# Mutating a minibinder against Endonuclease 8-like 3

The target is Endonuclease 8-like 3 (partial) from Paramuricea clavata.

Target sequence: MECLHGKPAANSTTSNGSFWFCGQNPSCNFFCTEDEGYMYEKAITAWRCTEQPHPRCDGHHKLAKMCVVKNLMNVNYGRPFFVCGEKAKPCSFWMWGDVQPLAKPECRHGLPCAIRKVKKEGLNKDRLFFCCPNDKESTCRFFEWAPDEELGFFQTVNFSKEPLEKQSCNKNNYLATKFMHDFANELKL

Starting minibinder: SLRSLSAREYKGLSQRNIKLMRDLVRDLKNNGLPPHLIRQMQGLIRKLEREMHDLRNSKSAAKWFQLIKAMIRVAKQMYQIVIKANQ

This is the structural model for those sequences.
Amino acid sequence: MECLHGKPAANSTTSNGSFWFCGQNPSCNFFCTEDEGYMYEKAITAWRCTEQPHPRCDGHHKLAKMCVVKNLMNVNYGRPFFVCGEKAKPCSFWMWGDVQPLAKPECRHGLPCAIRKVKKEGLNKDRLFFCCPNDKESTCRFFEWAPDEELGFFQTVNFSKEPLEKQSCNKNNYLATKFMHDFANELKL
Amino acid sequence: SLRSLSAREYKGLSQRNIKLMRDLVRDLKNNGLPPHLIRQMQGLIRKLEREMHDLRNSKSAAKWFQLIKAMIRVAKQMYQIVIKANQ
């Protein structure tokens, strides 16, 4: 097990179990229980494939903490994300860890674009786009599709291991979960 | 990788993805998922089929790749529809 530095993580064993953490100074804020170790190994590998430096939060400029989605029923289960590393009053910093950050173009006013998601139902729902940050009455109407950050396939691969073992309780959830496994397999190529 | 396929390979992948989606909807319908949710998912699939048909003779790997990304978004939407229906 390696931390985000790429160095061997420290391990500690207590009466409540074992956990892995960053043993370097300064810390990269890596922490997980031993049971989570395989999820975090895959998560860190996915982040390293992006070739991005360890991000810092916008509010404190401190090294962000890597987390993974832990809800087994979430389509993003096991997918890495970064949050604020400040413990006392964390800011709202958040980004997926398996995609590159979006580079924002300038709108026609020369302002950094806002990034928004399509809310309308349809094929483009949740698709990211750049737009003028000004209100509707002052907008320059700039529009560009943002790079698709939803191409992180880590969560679809990790989806297959856990939900199928729990399929005795709801058949529609089993069918949807099996579909996601089969769909992810078609995409692995 | 998924980003390096030919248009022919993307077309085949798209056809297989649509089959998986239609099979899911059929199985959910047979297992009693509410009809309005079935219609919602069928509507998404029909839109994908129309886009796939529009691209049928295209040699543009980039346009086909955009369709694959749309299919990924729809697959996630279909999954969430089912999971939320059982909460």

All structures here are computed, and every statement about binding is a prediction drawn from those models, not a measurement.

## Design 1: N17P

N17P is expected to leave binding about where it starts. In the binder's first helix, N17 rests against target F183, and proline extends that contact to E186 and L187. Proline also fits poorly within helices, which may offset the gain. The starting design remains the incumbent.

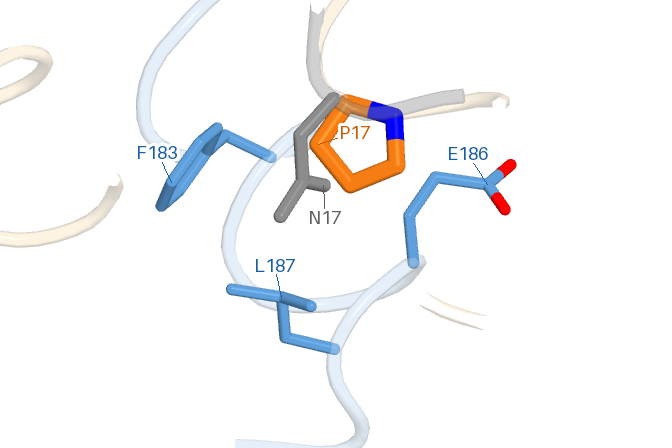
N17P beside target F183, E186 and L187, with the old side chain gray, the new one orange and target residues blue. These views use one predicted model apiece and draw its polar contacts as dashes; the text counts only contacts that most of the models share.

## Design 2: I83V

Shortening I83 to valine, in the binder's third helix, should make little difference. Isoleucine touches target M73 and N173, whereas valine only grazes N173, suggesting that the original contacts contribute little. The mutation is not kept.

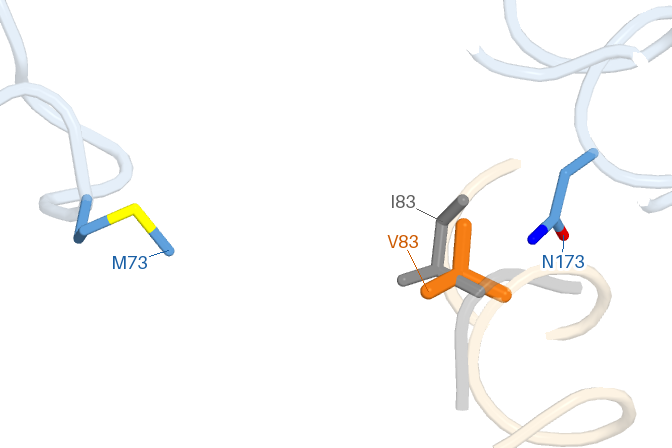
I83V with target M73 and N173.

## Design 3: N17L and Y79I

Together, N17L and Y79I are expected to help. Leucine keeps position 17 against target F183 and adds E186. In the third helix, Y79 hydrogen-bonds to the backbone of target M73 and touches M73, N74, V75, A176 and M180. Isoleucine gives up that bond, retains V75 and M180, and reaches F154 and F179.

Both new side chains are nonpolar and plausibly suit these phenylalanine-rich surfaces, though their separate contributions are unknown. This design becomes the incumbent.

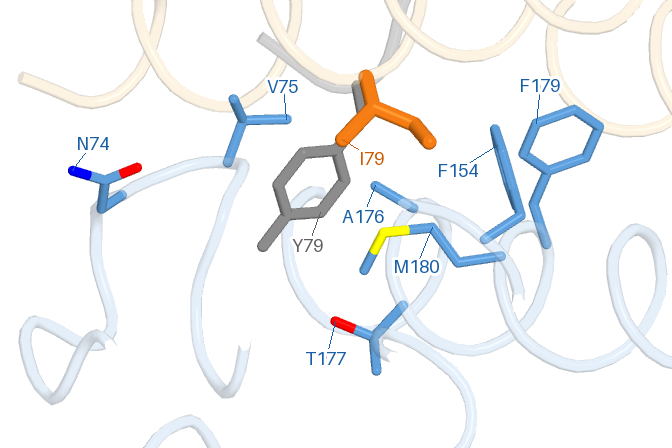
Y79I among target residues including V75, F154, F179 and M180.

## Design 4: L20M and D27F

The first-helix pair L20M and D27F is expected to hurt. Methionine keeps leucine's contacts with target D182 and F183 but trades F179 for the acidic E186, and binder I72 loses F183. Phenylalanine at 27 meets only target L175, as aspartate does. Poorer packing on the aromatic residues may be responsible, but neither mutation can be blamed alone. Both are dropped.

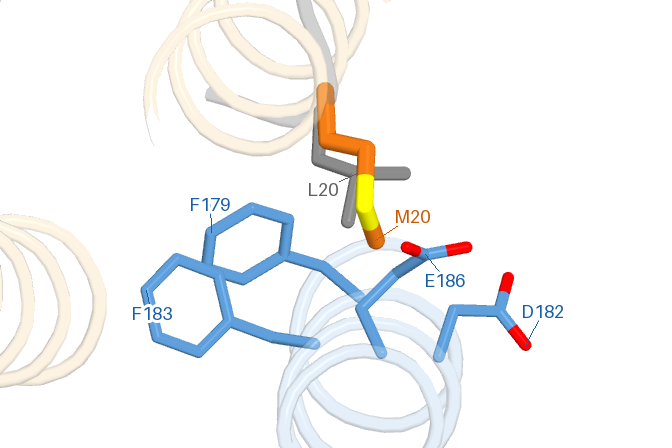
L20M with target F179, D182, F183 and E186.

## Design 5: I83Y

Tyrosine in place of I83 is expected to help. In the incumbent, isoleucine contacts target M73 and V75. The longer tyrosine keeps these, adds N74 and N173, and hydrogen-bonds to T177, while binder N86 regains its packing against target N173. A broad ring tipped with a hydroxyl appears well matched to this partly polar site. I83Y is carried forward.

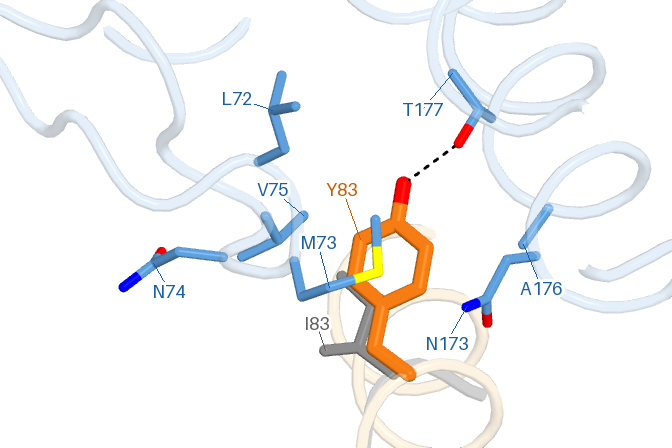
I83Y with target residues including M73, N74, V75, N173 and T177.

## Design 6: L24E and Y83H

Combining L24E with Y83H is expected to hurt badly. Glutamate inherits the first-helix contacts of L24, placing a charge against the nonpolar target residues L175 and F179. Histidine touches target M73 and bonds to its backbone, but loses tyrosine's other contacts, including the bond to T177. Binder L20 also loses F179 and F183. Either the misplaced charge or the smaller ring could be costly, and the incumbent stands.

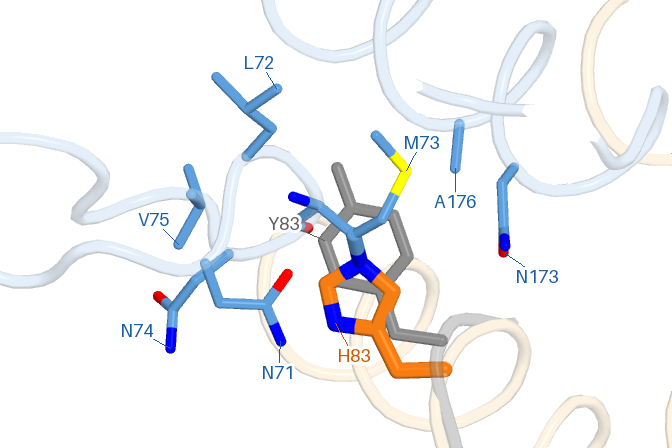
Y83H with target residues including M73, N74, V75 and N173.

## Design 7: K47I

No appreciable change is expected from K47I, in the binder's second helix. Lysine and isoleucine both lie against target L123, so this contact probably needs only a stretch of hydrocarbon, which either supplies. K47 is retained.

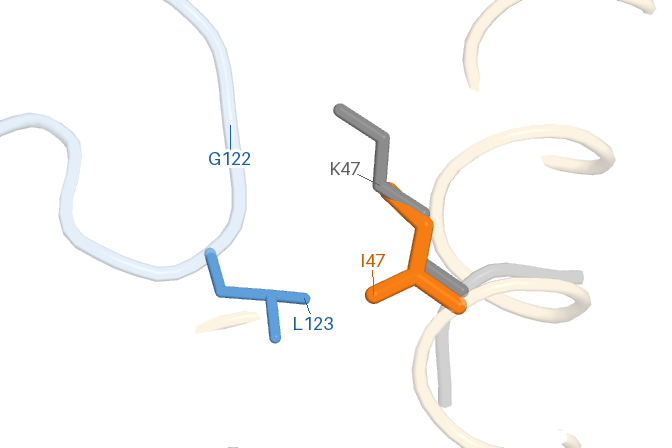
K47I beside target G122 and L123.

## Design 8: Q77Y

Q77Y is expected to hurt. From the third helix, glutamine hydrogen-bonds to the backbone of target G122 and touches K125, while tyrosine finds no lasting partner. The binder shifts, and its L44, K47 and L48 leave target G122 and L123, although binder R3 gains a salt bridge to D148. The bulky ring may be hard to accommodate beside this target loop. The mutation is rejected.

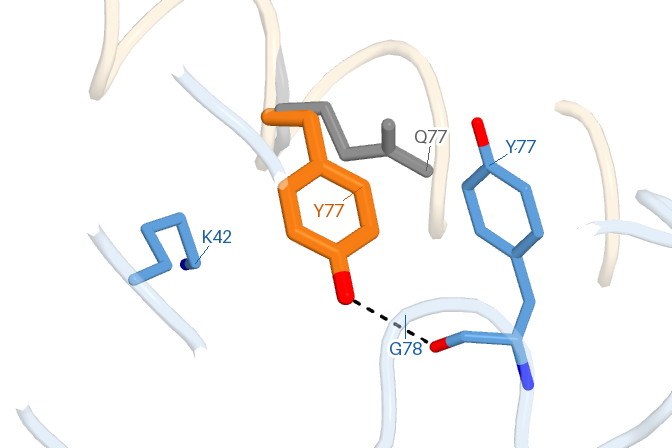
Q77Y with target K42, Y77 and G78, the old binder superimposed on the new pose.

## Design 9: K76V

Replacing the third helix's K76 with valine is expected to hurt. Lysine lies against target V75 and F153, close to the likewise positive R79. Valine removes that charge pairing but loses both contacts, touching Q155 instead. The packing of the long side chain seems to outweigh any repulsion, and K76 stays.

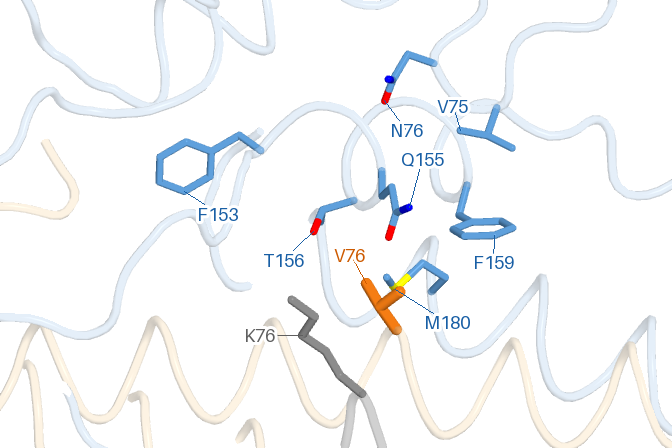
K76V among target residues including V75, F153 and Q155.

## Design 10: E51Y and K76R

E51Y and K76R, made together, are expected to hurt. In the second helix, E51 touches target L123, and tyrosine adds packing and a hydrogen bond to the backbone of G122. However, binder L44, K47 and L48 lose their hold on those residues, with K47 instead pairing with target E121. Arginine at 76 stays near target R79 and F153 but loses V75. Lost packing at either site could explain the result, and neither mutation is kept.

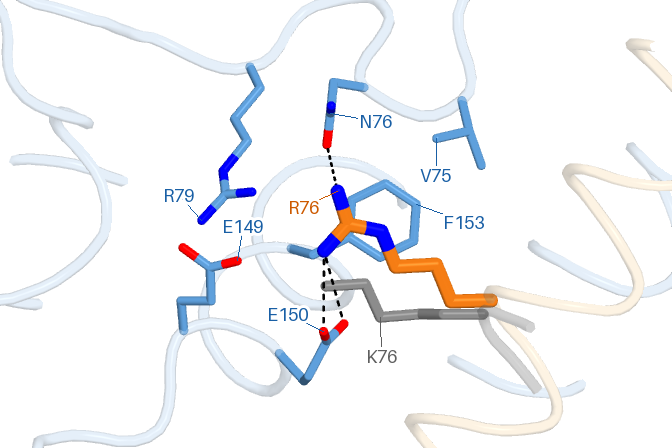
K76R with target residues including V75, R79 and F153.

## Design 11: I72M

I72M, in the third helix, is expected to help. In the incumbent, isoleucine contacts target E150, F183 and L187. Methionine keeps E150 and L187 and exchanges F183 for L151 and F154. Its flexible, unbranched chain probably settles better into this largely hydrophobic site between target helices. Binder K76 also gains a hydrogen bond to target N76, while binder L20 loses F183. This design is the new incumbent.

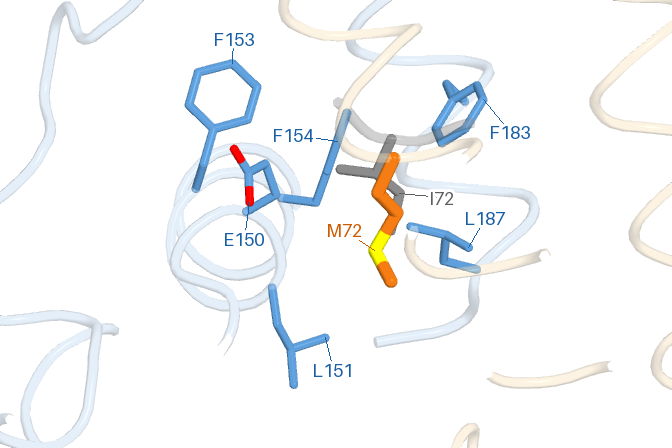
I72M among target E150, L151, F153, F154, F183 and L187.

## Design 12: L33F

With L33F, predicted binding stays about level. This binder loop position goes from skimming target N172 to resting on it, and binder Q87 gains a bond to the backbone of target M73. The contacts do not explain why these additions bring no benefit. The incumbent is unchanged.

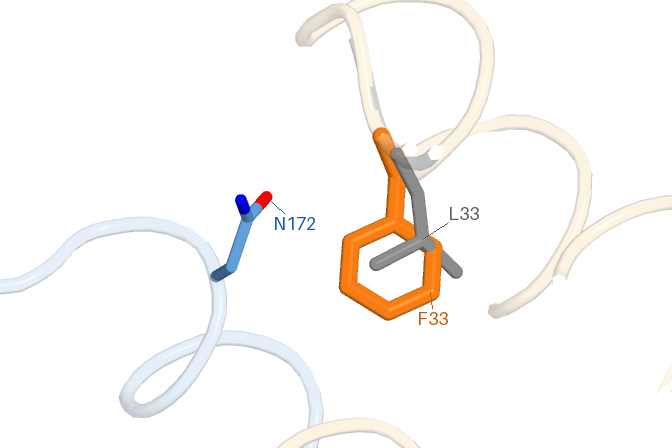
L33F beside target N172.

## Design 13: N31H

N31H is expected to be roughly neutral. Histidine preserves the first helix's contact with target K171 but loses asparagine's hydrogen bond to N172. That bond may be worth little because water can substitute for it. N31 remains.

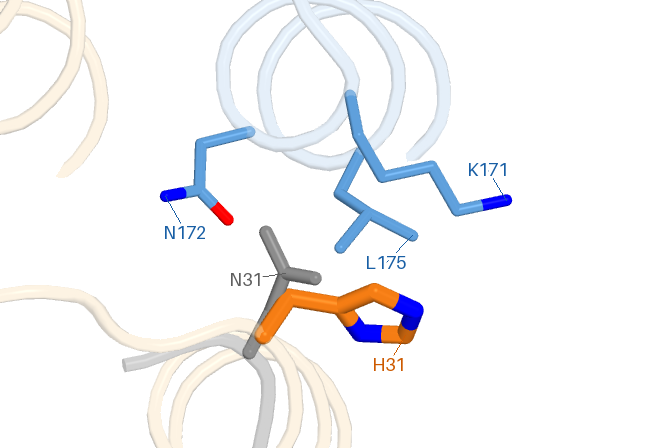
N31H with target K171, N172 and L175.

## Design 14: R50K

The second-helix mutation R50K should neither help nor hurt. Neither side chain makes lasting contact with the target, and the positive charge is conserved. It is not adopted.

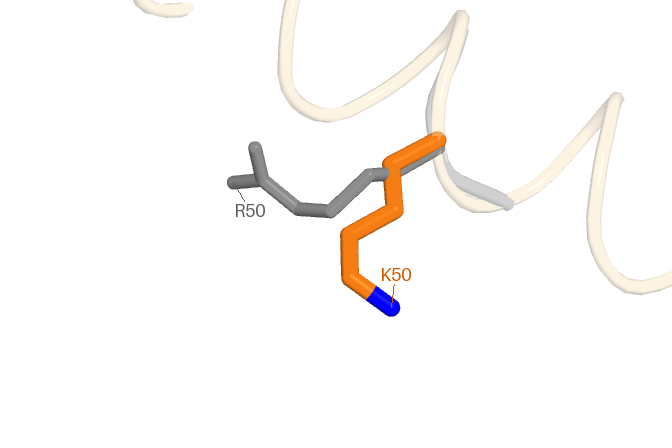
R50K, with no target residue near enough to draw.

## Design 15: L13F and R50K

Pairing L13F with R50K is also expected to change little. In the first helix, phenylalanine keeps leucine's contact with target E186 and adds L187, but binder L2 loses L187, so one contact may simply replace another. Position 50 still has no target partner. Neither mutation is carried forward.

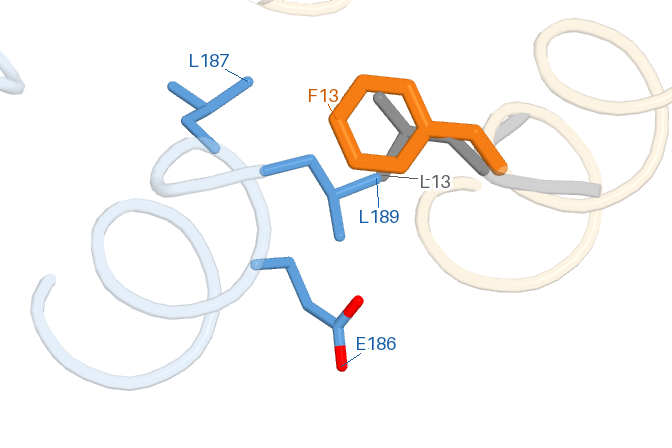
L13F with target E186, L187 and L189.

## Design 16: Y10R and R73K

Y10R with R73K is expected to hurt severely. In the first helix, Y10 has no persistent target contact, and arginine only brushes target L123. In the third helix, R73 forms a salt bridge with target D148, hydrogen-bonds to N124 and the L123 backbone, and lies against R127 and E150. Lysine keeps none of this, and the binder shifts.

Arginine's guanidinium group can engage several partners in a way lysine's amine may not reproduce. That makes R73K a plausible cause, although Y10R could contribute. Both are discarded.

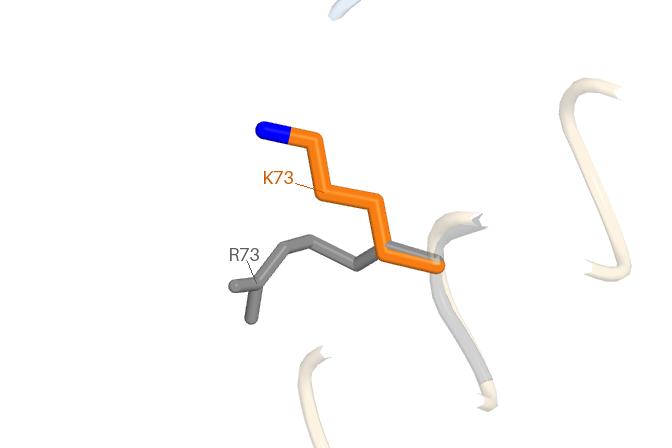
R73K, with the old binder superimposed on the new pose and no target residue near enough to draw.

## Design 17: Q77K

Q77K is expected to have little effect. Lysine gives up the hydrogen bond to the backbone of target G122 and makes only marginal contact with D126. The bond therefore looks dispensable, suggesting that tyrosine's earlier penalty owes more to its shape. The incumbent keeps Q77.

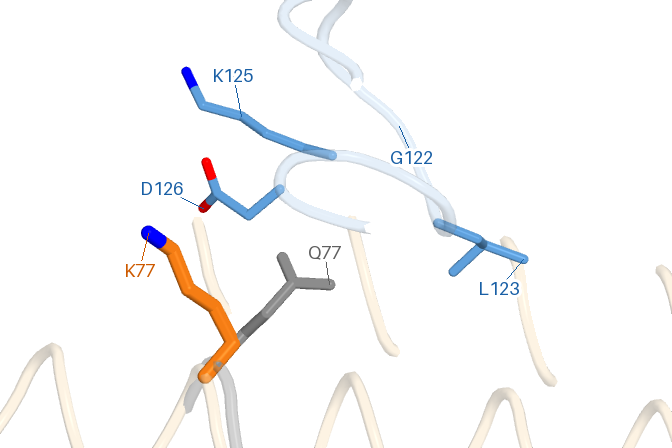
Q77K with target G122, L123, K125 and D126.

## The resulting design

The best design is Design 11, carrying N17L, I72M, Y79I and I83Y. It is predicted to bind far better than the start, with a confidently modelled interface.

Final sequence: SLRSLSAREYKGLSQRLIKLMRDLVRDLKNNGLPPHLIRQMQGLIRKLEREMHDLRNSKSAAKWFQLIKAMMRVAKQMIQIVYKANQ

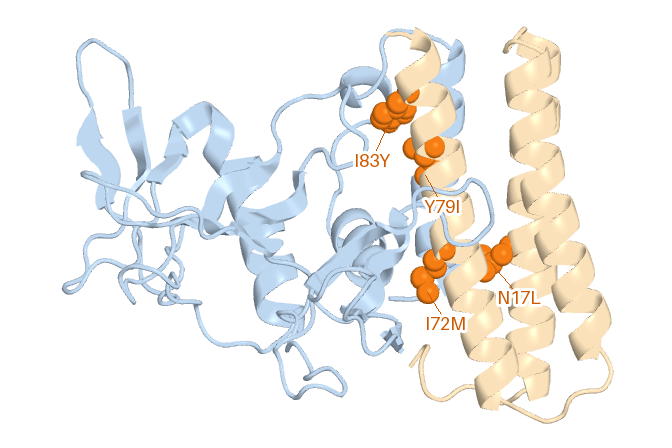
The final complex, with the target pale blue, the binder pale orange and side chains that differ from the start as orange spheres.

## What this target wants

The predictions favor nonpolar side chains along the target helix bearing L175, F179, M180 and F183, supplied by binder L17, L20, M21, L24, L28, A75 and I79. Support for L17 and I79 comes only as a pair. Individually, the models favor flexible methionine at binder position 72, reaching target L151 and F154, and tyrosine at 83, covering target M73 to V75 and bonding to T177.

They also favor keeping K76, whose long chain reaches target V75 and F153, and probably R73, with its polar network around target D148 and N124. Binder L44, K47 and L48 are best left in contact with target G122 and L123. Positions 13, 31, 33, 47 and 50 tolerate the substitutions tried without predicted gain.

The models argue against tyrosine at binder position 77 and valine at 76. Less certainly, because these come paired with other mutations, they disfavor a charge at 24, histidine at 83, lysine at 73 and tyrosine at 51.